User: The target is the Stage 0 sporulation protein A homolog from Eubacteriales.

Target sequence: MVNGVLIVDDAAFMRLMLREVLQSADIPVAGEAATGDEGIFKYKSLNPDIVILDLTMPGTDGLNVLRILKSMNKDARVIICSSMGQKEIVKEAIKLGADAFIVKPFHANKVIETVQLVYSKSDV

Starting binder: HVTKEVRLRKTRRESPEGDFIILQFRLTVTRDGRTTTQSVPLVEDADDDEAERMFLEALEEVVAEQ

Modelled complex:
């Protein structure tokens, strides 16, 4: 992995945990964003290999970030973190081309395995 | 003219934090001679039947809308 993972999540504790998990597996953290707009800006400036995107951010920011990232680069690799509480949000994320879903609550091995799957584009 | 194929693979992983499942979907759509493939892993705790059901329903509806 060359540039690493961009973390987009409004919760500082979640970003810290994800950074520590990724670093523990020698996965570079390209950057972090607390808002959708910051996430889009940093995607352009950091050119990350993978984005971990939290759909539970306030408002409709998460789906809009996914839509914009995929319109900017159809091969953008976006992992969605979701509670799976709203089927219509999940449907839209699939239709927009989400590359994986991690169901919350998550822990180290769920995150690491998902990043590795998406980076390699491997089927399990 | 449209054809659709869905393949499903479910793999269990052991972890100190608890077992989890990787539910891999591959959706292949052929439309007027053009083929697209989308492969989407869902990673969830091993006993989270509600998340699995929700994802499967969402995916089924997406497939029906193709």
């Amino acid at each position: 992995m060359v540039n690493g993972v961009l973390i987009v999540d409004d919760a500082a504790f979640m970003r810290l945990m994800l950074r520590e998990v990724l670093q523990s597996a020698d996965i570079p953290v390209a950057g972090e964003a607390a808002t959708g707009d910051e996430g889009i800006f940093k995607y352009k400036s950091l050119n990350p290999d993978i984005v971990i995107l939290d759909l539970t951010m306030p408002g409709t920011d998460g789906l809009n970030v996914l839509r914009i990232l995929k319109s900017m680069n159809k091969d953008a690799r976006v992992i969605i973190c979701s509670s799976m509480g709203q089927k219509e949000i999940v449907k839209e994320a699939i239709k927009l081309g989400a590359d994986a879903f991690i169901v919350k609550p998550f822990h180290a091995n769920k995150v690491i395995e998902t990043v590795q799957l998406v980076y390699s584009k491997s089927d399990v | 003219h449209v054809t659709k194929e869905v393949r499903l693979r479910k793999t269990r992983r052991e972890s100190p934090e608890g077992d989890f499942i990787i539910l891999q979907f591959r959706l292949t759509v052929t439309r007027d001679g053009r083929t697209t493939t989308q492969s989407v892993p869902l990673v969830e705790d091993a006993d989270d039947d509600e998340a699995e059901r929700m994802f499967l329903e969402a995916l089924e509806e997406v497939v029906a809308e193709q």

Every structure and binding effect discussed here is a computational prediction, not a measurement. What does I22F/Q24M/L59V do to the binder?

Expert: It is predicted to impair binding severely. In the starting design, our baseline, binder Ile22 rests against target Leu117 and Val124, Gln24 meets target Asp123, and Leu59 grazes target Ile94. The mutant has no reliable pose, so the loss cannot be traced to one replacement.

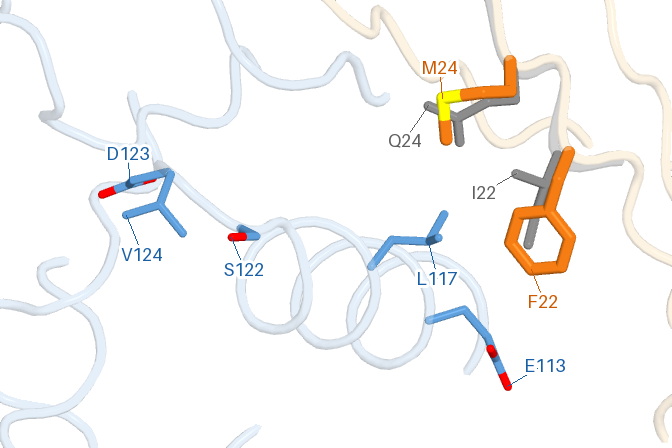
I22F/Q24M near target Leu117, Asp123 and Val124, with old side chains gray, new ones orange and target residues blue. Here and below, any dashes link polar atoms that lie close in one sampled model; the text counts only contacts that most of the models share.

User: What about S39R?

Expert: Predicted binding is essentially unchanged. Binder Ser39, on the third strand, hydrogen-bonds to target Asp123, and arginine forms a salt bridge with the same partner. Trading one polar contact for another apparently gains little, and the baseline stays.

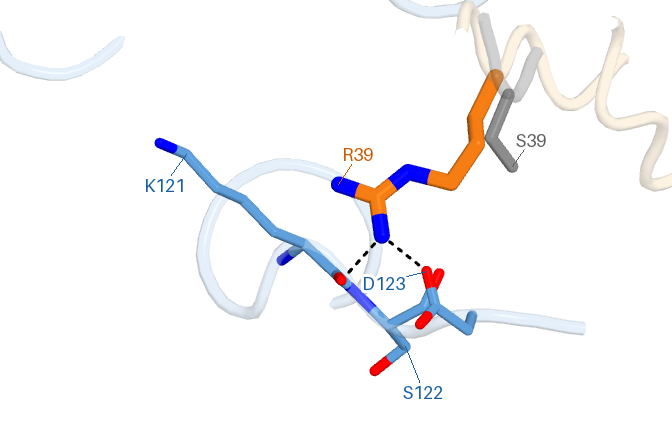
S39R beside target Lys121, Ser122 and Asp123.

User: How does K10L/Q24E/V43T fare?

Expert: Predicted binding is much weaker, and the mutant cannot be placed with confidence. Binder Lys10 has no steady contact to lose, but Val43 pairs its backbone with target Phe101 and Val103 and lies against Lys110 and Thr114. Threonine may be too polar there, and glutamate at binder position 24 may repel target Asp123.

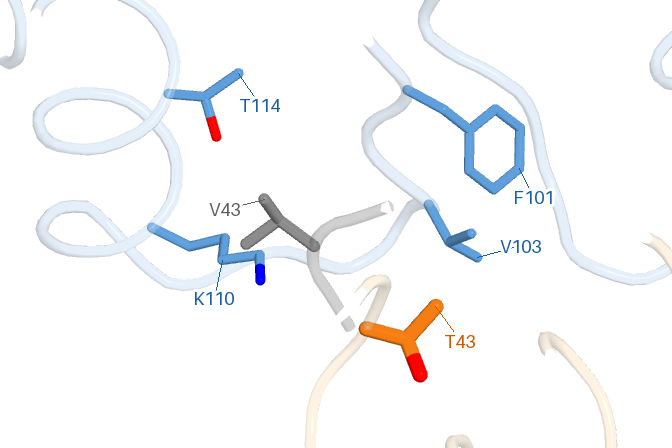
V43T among target Phe101, Val103, Lys110 and Thr114.

User: And F20V/R26H/E44D/A58M?

Expert: This mutant is predicted to diminish binding sharply. In the baseline, binder Phe20 covers target His107, Asn109, Lys110 and Glu113, Arg26 pairs with target Asp123, Glu44 touches target Val103, and Ala58 sits against target Val90 and Lys91. Losing the broad ring or the salt bridge could matter, but no dependable pose emerges to show it.

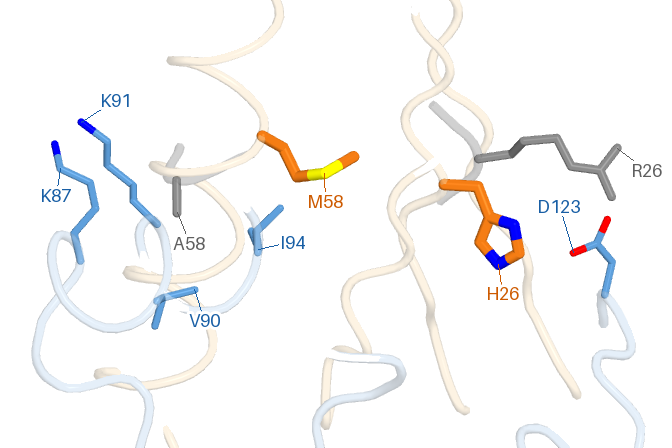
A58M and R26H overlaid on the baseline pose, with target Val90, Lys91 and Asp123.

User: What happens with P16I/I22T/E61G?

Expert: Predicted binding is far weaker, with the binder's placement unresolved. Binder Pro16 only brushes target Asn109, whereas Glu61 forms salt bridges with target Lys87 and Lys91. Glycine removes that charge and may loosen the helix, while binder Thr22 would offer target Leu117 less nonpolar surface.

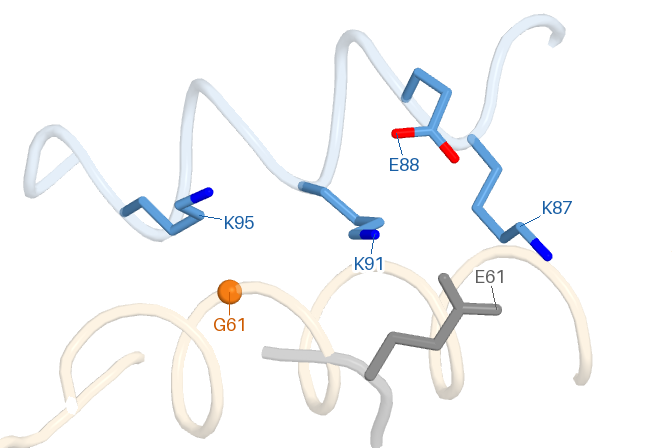
E61G overlaid on the baseline pose, near target Lys87, Glu88 and Lys91.

User: What does T11F/E17L/D45Y/E65W do?

Expert: It is predicted to impair binding greatly, and it yields no trustworthy pose. In the baseline, binder Thr11 touches target Val124, and Glu17 hydrogen-bonds to target Asn109. Binder Asp45 pairs with target Lys110, and Glu65 with target Lys91 and Lys95. Uncharged aromatics cannot keep those salt bridges, which may contribute.

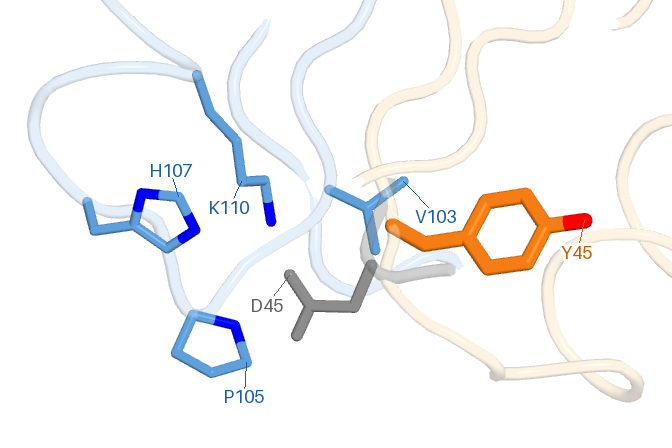
D45Y overlaid on the baseline pose, near target His107 and Lys110.

User: How about R9H/V40S/E57P/A58M?

Expert: Predicted binding is much weaker, and the bound arrangement is uncertain. Binder Arg9 and Glu57 hardly reach the target, but proline at position 57 could disrupt the helix. Binder Ser40 would give up valine's nonpolar contact with target Phe101, and Met58 might crowd target Val90.

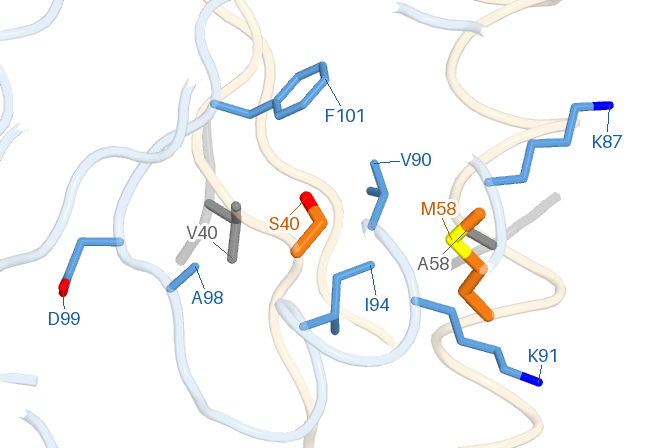
A58M and V40S with target Val90, Lys91, Ile94 and Phe101.

User: What does V62E do alone?

Expert: It is predicted to diminish binding severely. Binder Val62, on the helix, nestles against target Lys91, Ile94 and Lys95. The lysines might seem to invite glutamate, yet the mutant finds no convincing pose. This spot probably needs nonpolar contact with Ile94 and the lysines' hydrocarbon stems.

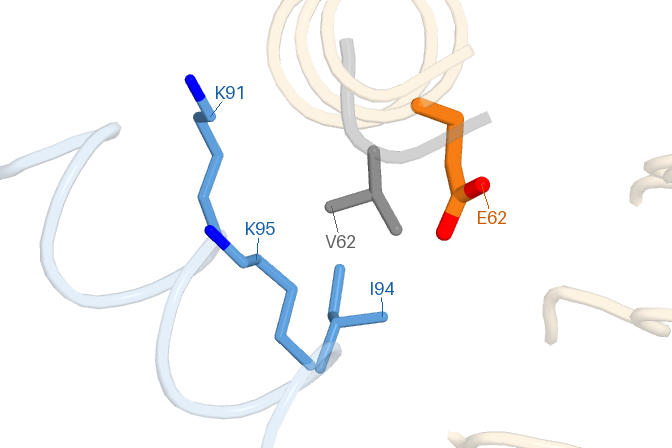
V62E overlaid on the baseline pose, with target Lys91, Ile94 and Lys95.

User: And A51Y?

Expert: Predicted binding is far weaker. Binder Ala51, on the helix, touches target Met84 and Val103, and so does tyrosine, so the contacts do not explain the loss. The ring may simply be too bulky for the space.

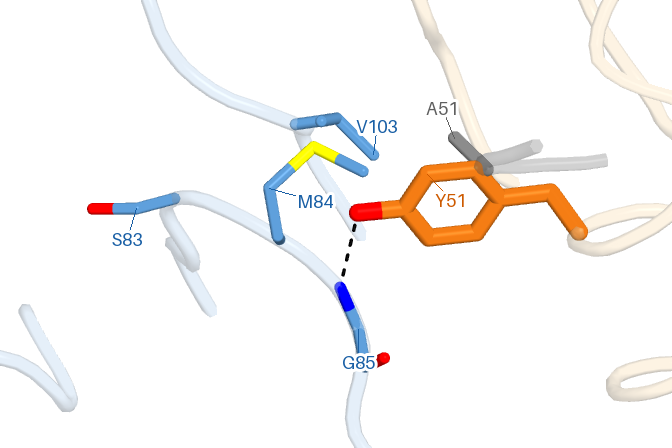
A51Y beside target Met84 and Val103.

User: What comes of P41I/V43A/F55Y?

Expert: It is predicted to improve binding and becomes the baseline. Binder Ile41 keeps proline's backbone hydrogen bond to target Phe101, adds one to Asp99 and reaches Val118. Proline lacks a backbone NH, so replacing it plausibly extends the strand pairing. Binder Ala43 loses the bond to target Val103 and trades Thr114 for Ile102, while binder Tyr55 keeps target Phe101 and exchanges Ile94 for Val90 and Val103. No single replacement can take the credit.

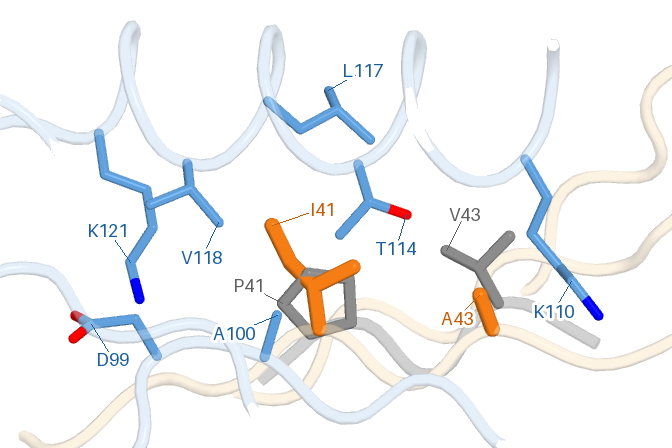
P41I/V43A with target Asp99, Ala100, Lys110, Leu117 and Val118.

User: From that baseline, what does R13G/E17Y/Q38K/L42Y do?

Expert: It is predicted to impair binding heavily. Binder Gly13 loses arginine's salt bridge to target Glu113, and Tyr17 stays against target His107 but drops the hydrogen bonds to the backbone of Ala108 and Asn109. Binder Lys38, like glutamine, only skims target Ile94. Binder Tyr42 makes fuller contact with target Val90 and Phe101, but the lost polar contacts may matter more.

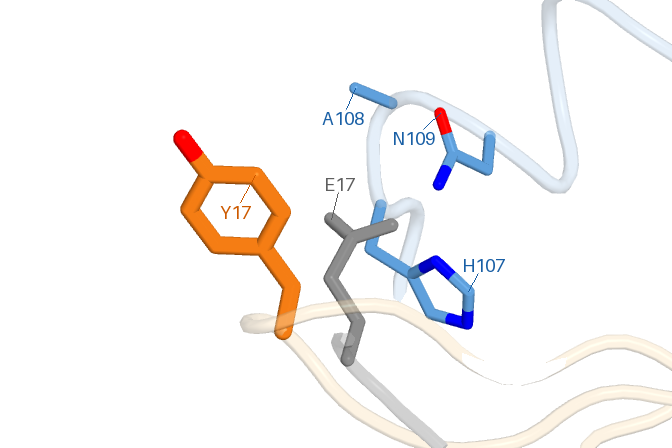
E17Y near target His107, Ala108 and Asn109.

User: How does Q38D/E57R/V62E/E65N compare?

Expert: Predicted binding is much weaker, and the pose shifts. Binder Asp38 gains a salt bridge to target Arg77 but sits near the like-charged Asp99, and binder Arg57 finds no steady partner. Binder Glu62 leaves target Lys91 and Ile94 for Lys95, while binder Asn65 loses the bridges to those lysines. V62E is a likely contributor, given its effect alone.

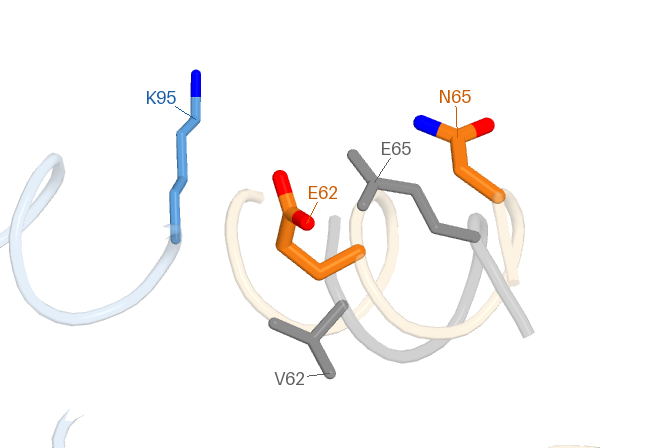
V62E/E65N near target Lys95, with the baseline binder overlaid on the new pose.

User: What about D45Y/E57R/A58L?

Expert: This mutant is predicted to diminish binding greatly and has no reliable pose. Binder Tyr45 cannot keep aspartate's salt bridge to target Lys110, Arg57 would bring positive charge near target Lys87, and Leu58 may not fit where alanine meets target Val90. Any of these could contribute.

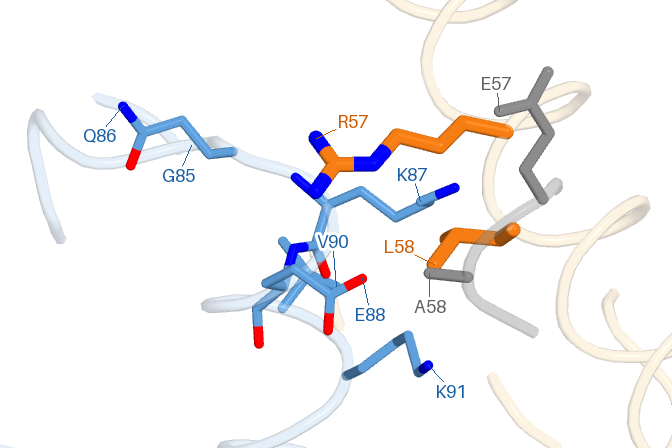
A58L and E57R overlaid on the baseline pose, near target Lys87, Val90 and Lys91.

User: And I41Y/D45T/A58D/E65Q?

Expert: Predicted binding is far weaker. Binder Tyr41 keeps the backbone bonds and reaches target Lys121 instead of Val118. Binder Asp58 gives up target Val90 for a salt bridge to Lys87 and contact with Lys91. Meanwhile binder Thr45 and Gln65 lose the bridges to target Lys110, Lys91 and Lys95, which may outweigh that gain.

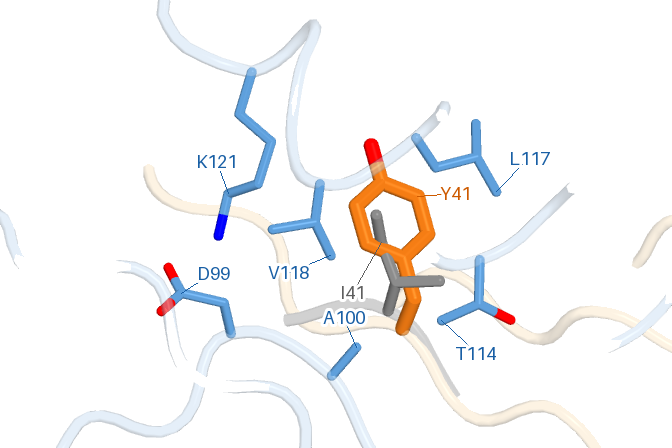
I41Y among target Asp99, Ala100, Leu117 and Lys121.

User: What does Y55F do?

Expert: It is predicted to boost binding. Without the hydroxyl, the binder's ring stays on target Phe101 and moves from Val90 and Val103 to Met84 and Ile94. Binder Gln38 also regains its hydrogen bond to the backbone of target Ile94. This hydrophobic patch seems to prefer a nonpolar ring, suggesting that the earlier gain comes despite F55Y. The baseline is now the starting design plus P41I/V43A.

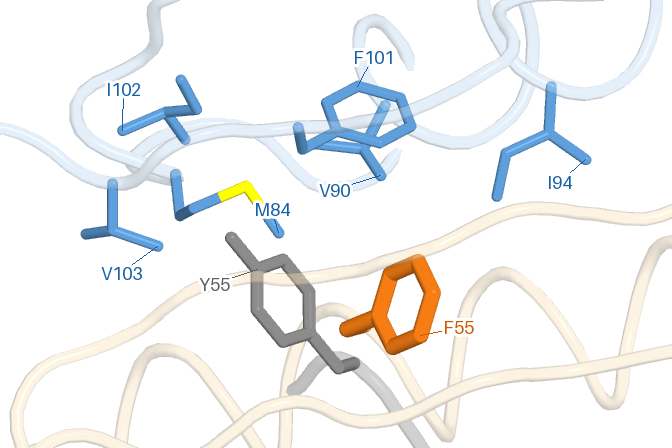
Y55F among target Met84, Val90, Ile94, Phe101 and Val103.

User: How does R34V/S39R/I41A/E44Y fare?

Expert: Predicted binding is stronger, and this mutant becomes the baseline. Binder Arg39 forms a salt bridge with target Asp123, although S39R alone makes little difference in the starting design. Binder Ala41 sheds contact with target Ala100 and Leu117 but keeps the backbone bonds to Asp99 and Phe101, suggesting that a large side chain is dispensable there. Binder Tyr44 lies on target Val103 as glutamate does, and position 34 has no steady contact either way. Which replacement drives the gain is unresolved.

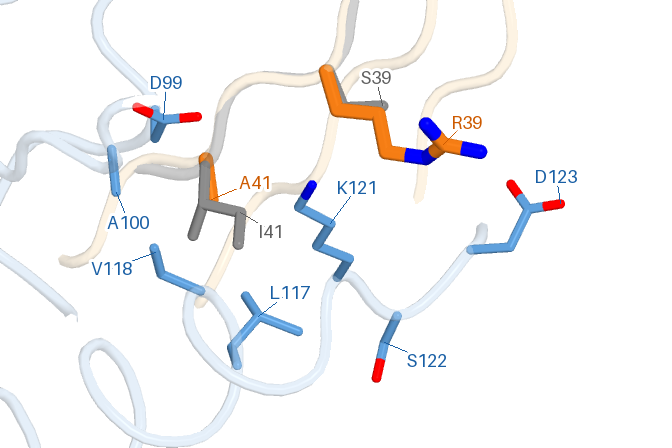
I41A and S39R with target Asp99, Ala100, Leu117 and Asp123.

User: What happens with R13N/A43K/Y44A/M54Y?

Expert: It is predicted to impair binding severely, with no credible pose, so the baseline stays. Binder Asn13 cannot keep the salt bridge to target Glu113, and Lys43 would put a long, positive side chain beside target Lys110. Binder Ala44 offers target Val103 less surface, and Tyr54 may fit less well than flexible methionine against target Met84, Gln86 and Lys87. These effects cannot be separated.

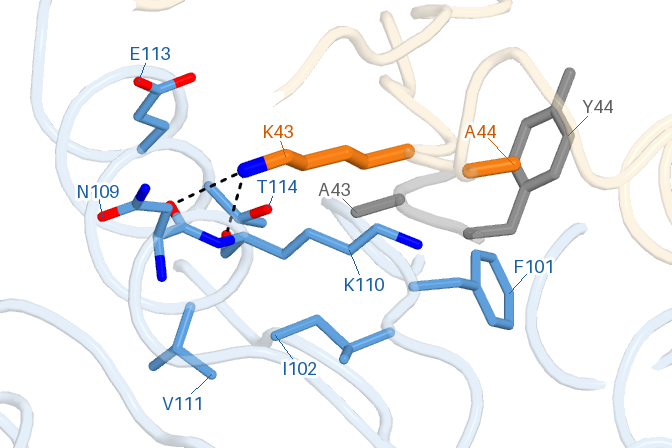
A43K/Y44A near target Phe101, Ile102, Lys110 and Thr114.

User: Which design is best overall?

Expert: It is the starting design with R34V/S39R/P41A/V43A/E44Y, whose predicted binding is far stronger than at the start and whose interface is modelled with confidence.

Final sequence: HVTKEVRLRKTRRESPEGDFIILQFRLTVTRDGVTTTQRVALAYDADDDEAERMFLEALEEVVAEQ

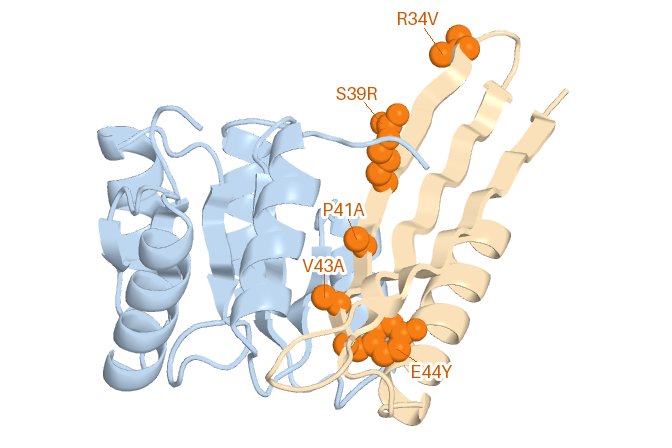
The final complex, with the target pale blue, the binder pale orange and the side chains that differ from the start as orange spheres.

User: What does this target want from a binder?

Expert: The predictions favor a binder strand that pairs its backbone with target Asp99, Phe101 and Val103 through positions 41 and 43. Alanine serves at both, and isoleucine also works at 41, where proline lacks the bond to Asp99.

They also favor nonpolar cover for target Met84, Val90, Ile94, Phe101 and Val103, supplied by binder Val40, Leu42, Ala51, Met54, Phe55, Ala58 and Val62. Single replacements give the clearest preferences: alanine over tyrosine at 51, phenylalanine over tyrosine at 55, and valine over glutamate at 62.

Around that core, the favored designs keep binder Phe20 against target Asn109, Lys110 and Glu113, and they match the target's charges. Binder Asp45, Glu61 and Glu65 face target lysines, while binder Arg13, Arg26 and Arg39 face target Glu113 or Asp123. The predictions argue against stripping these salt bridges, enlarging Ala58 or putting proline or glycine in the helix, though that evidence comes only from mutants with several replacements.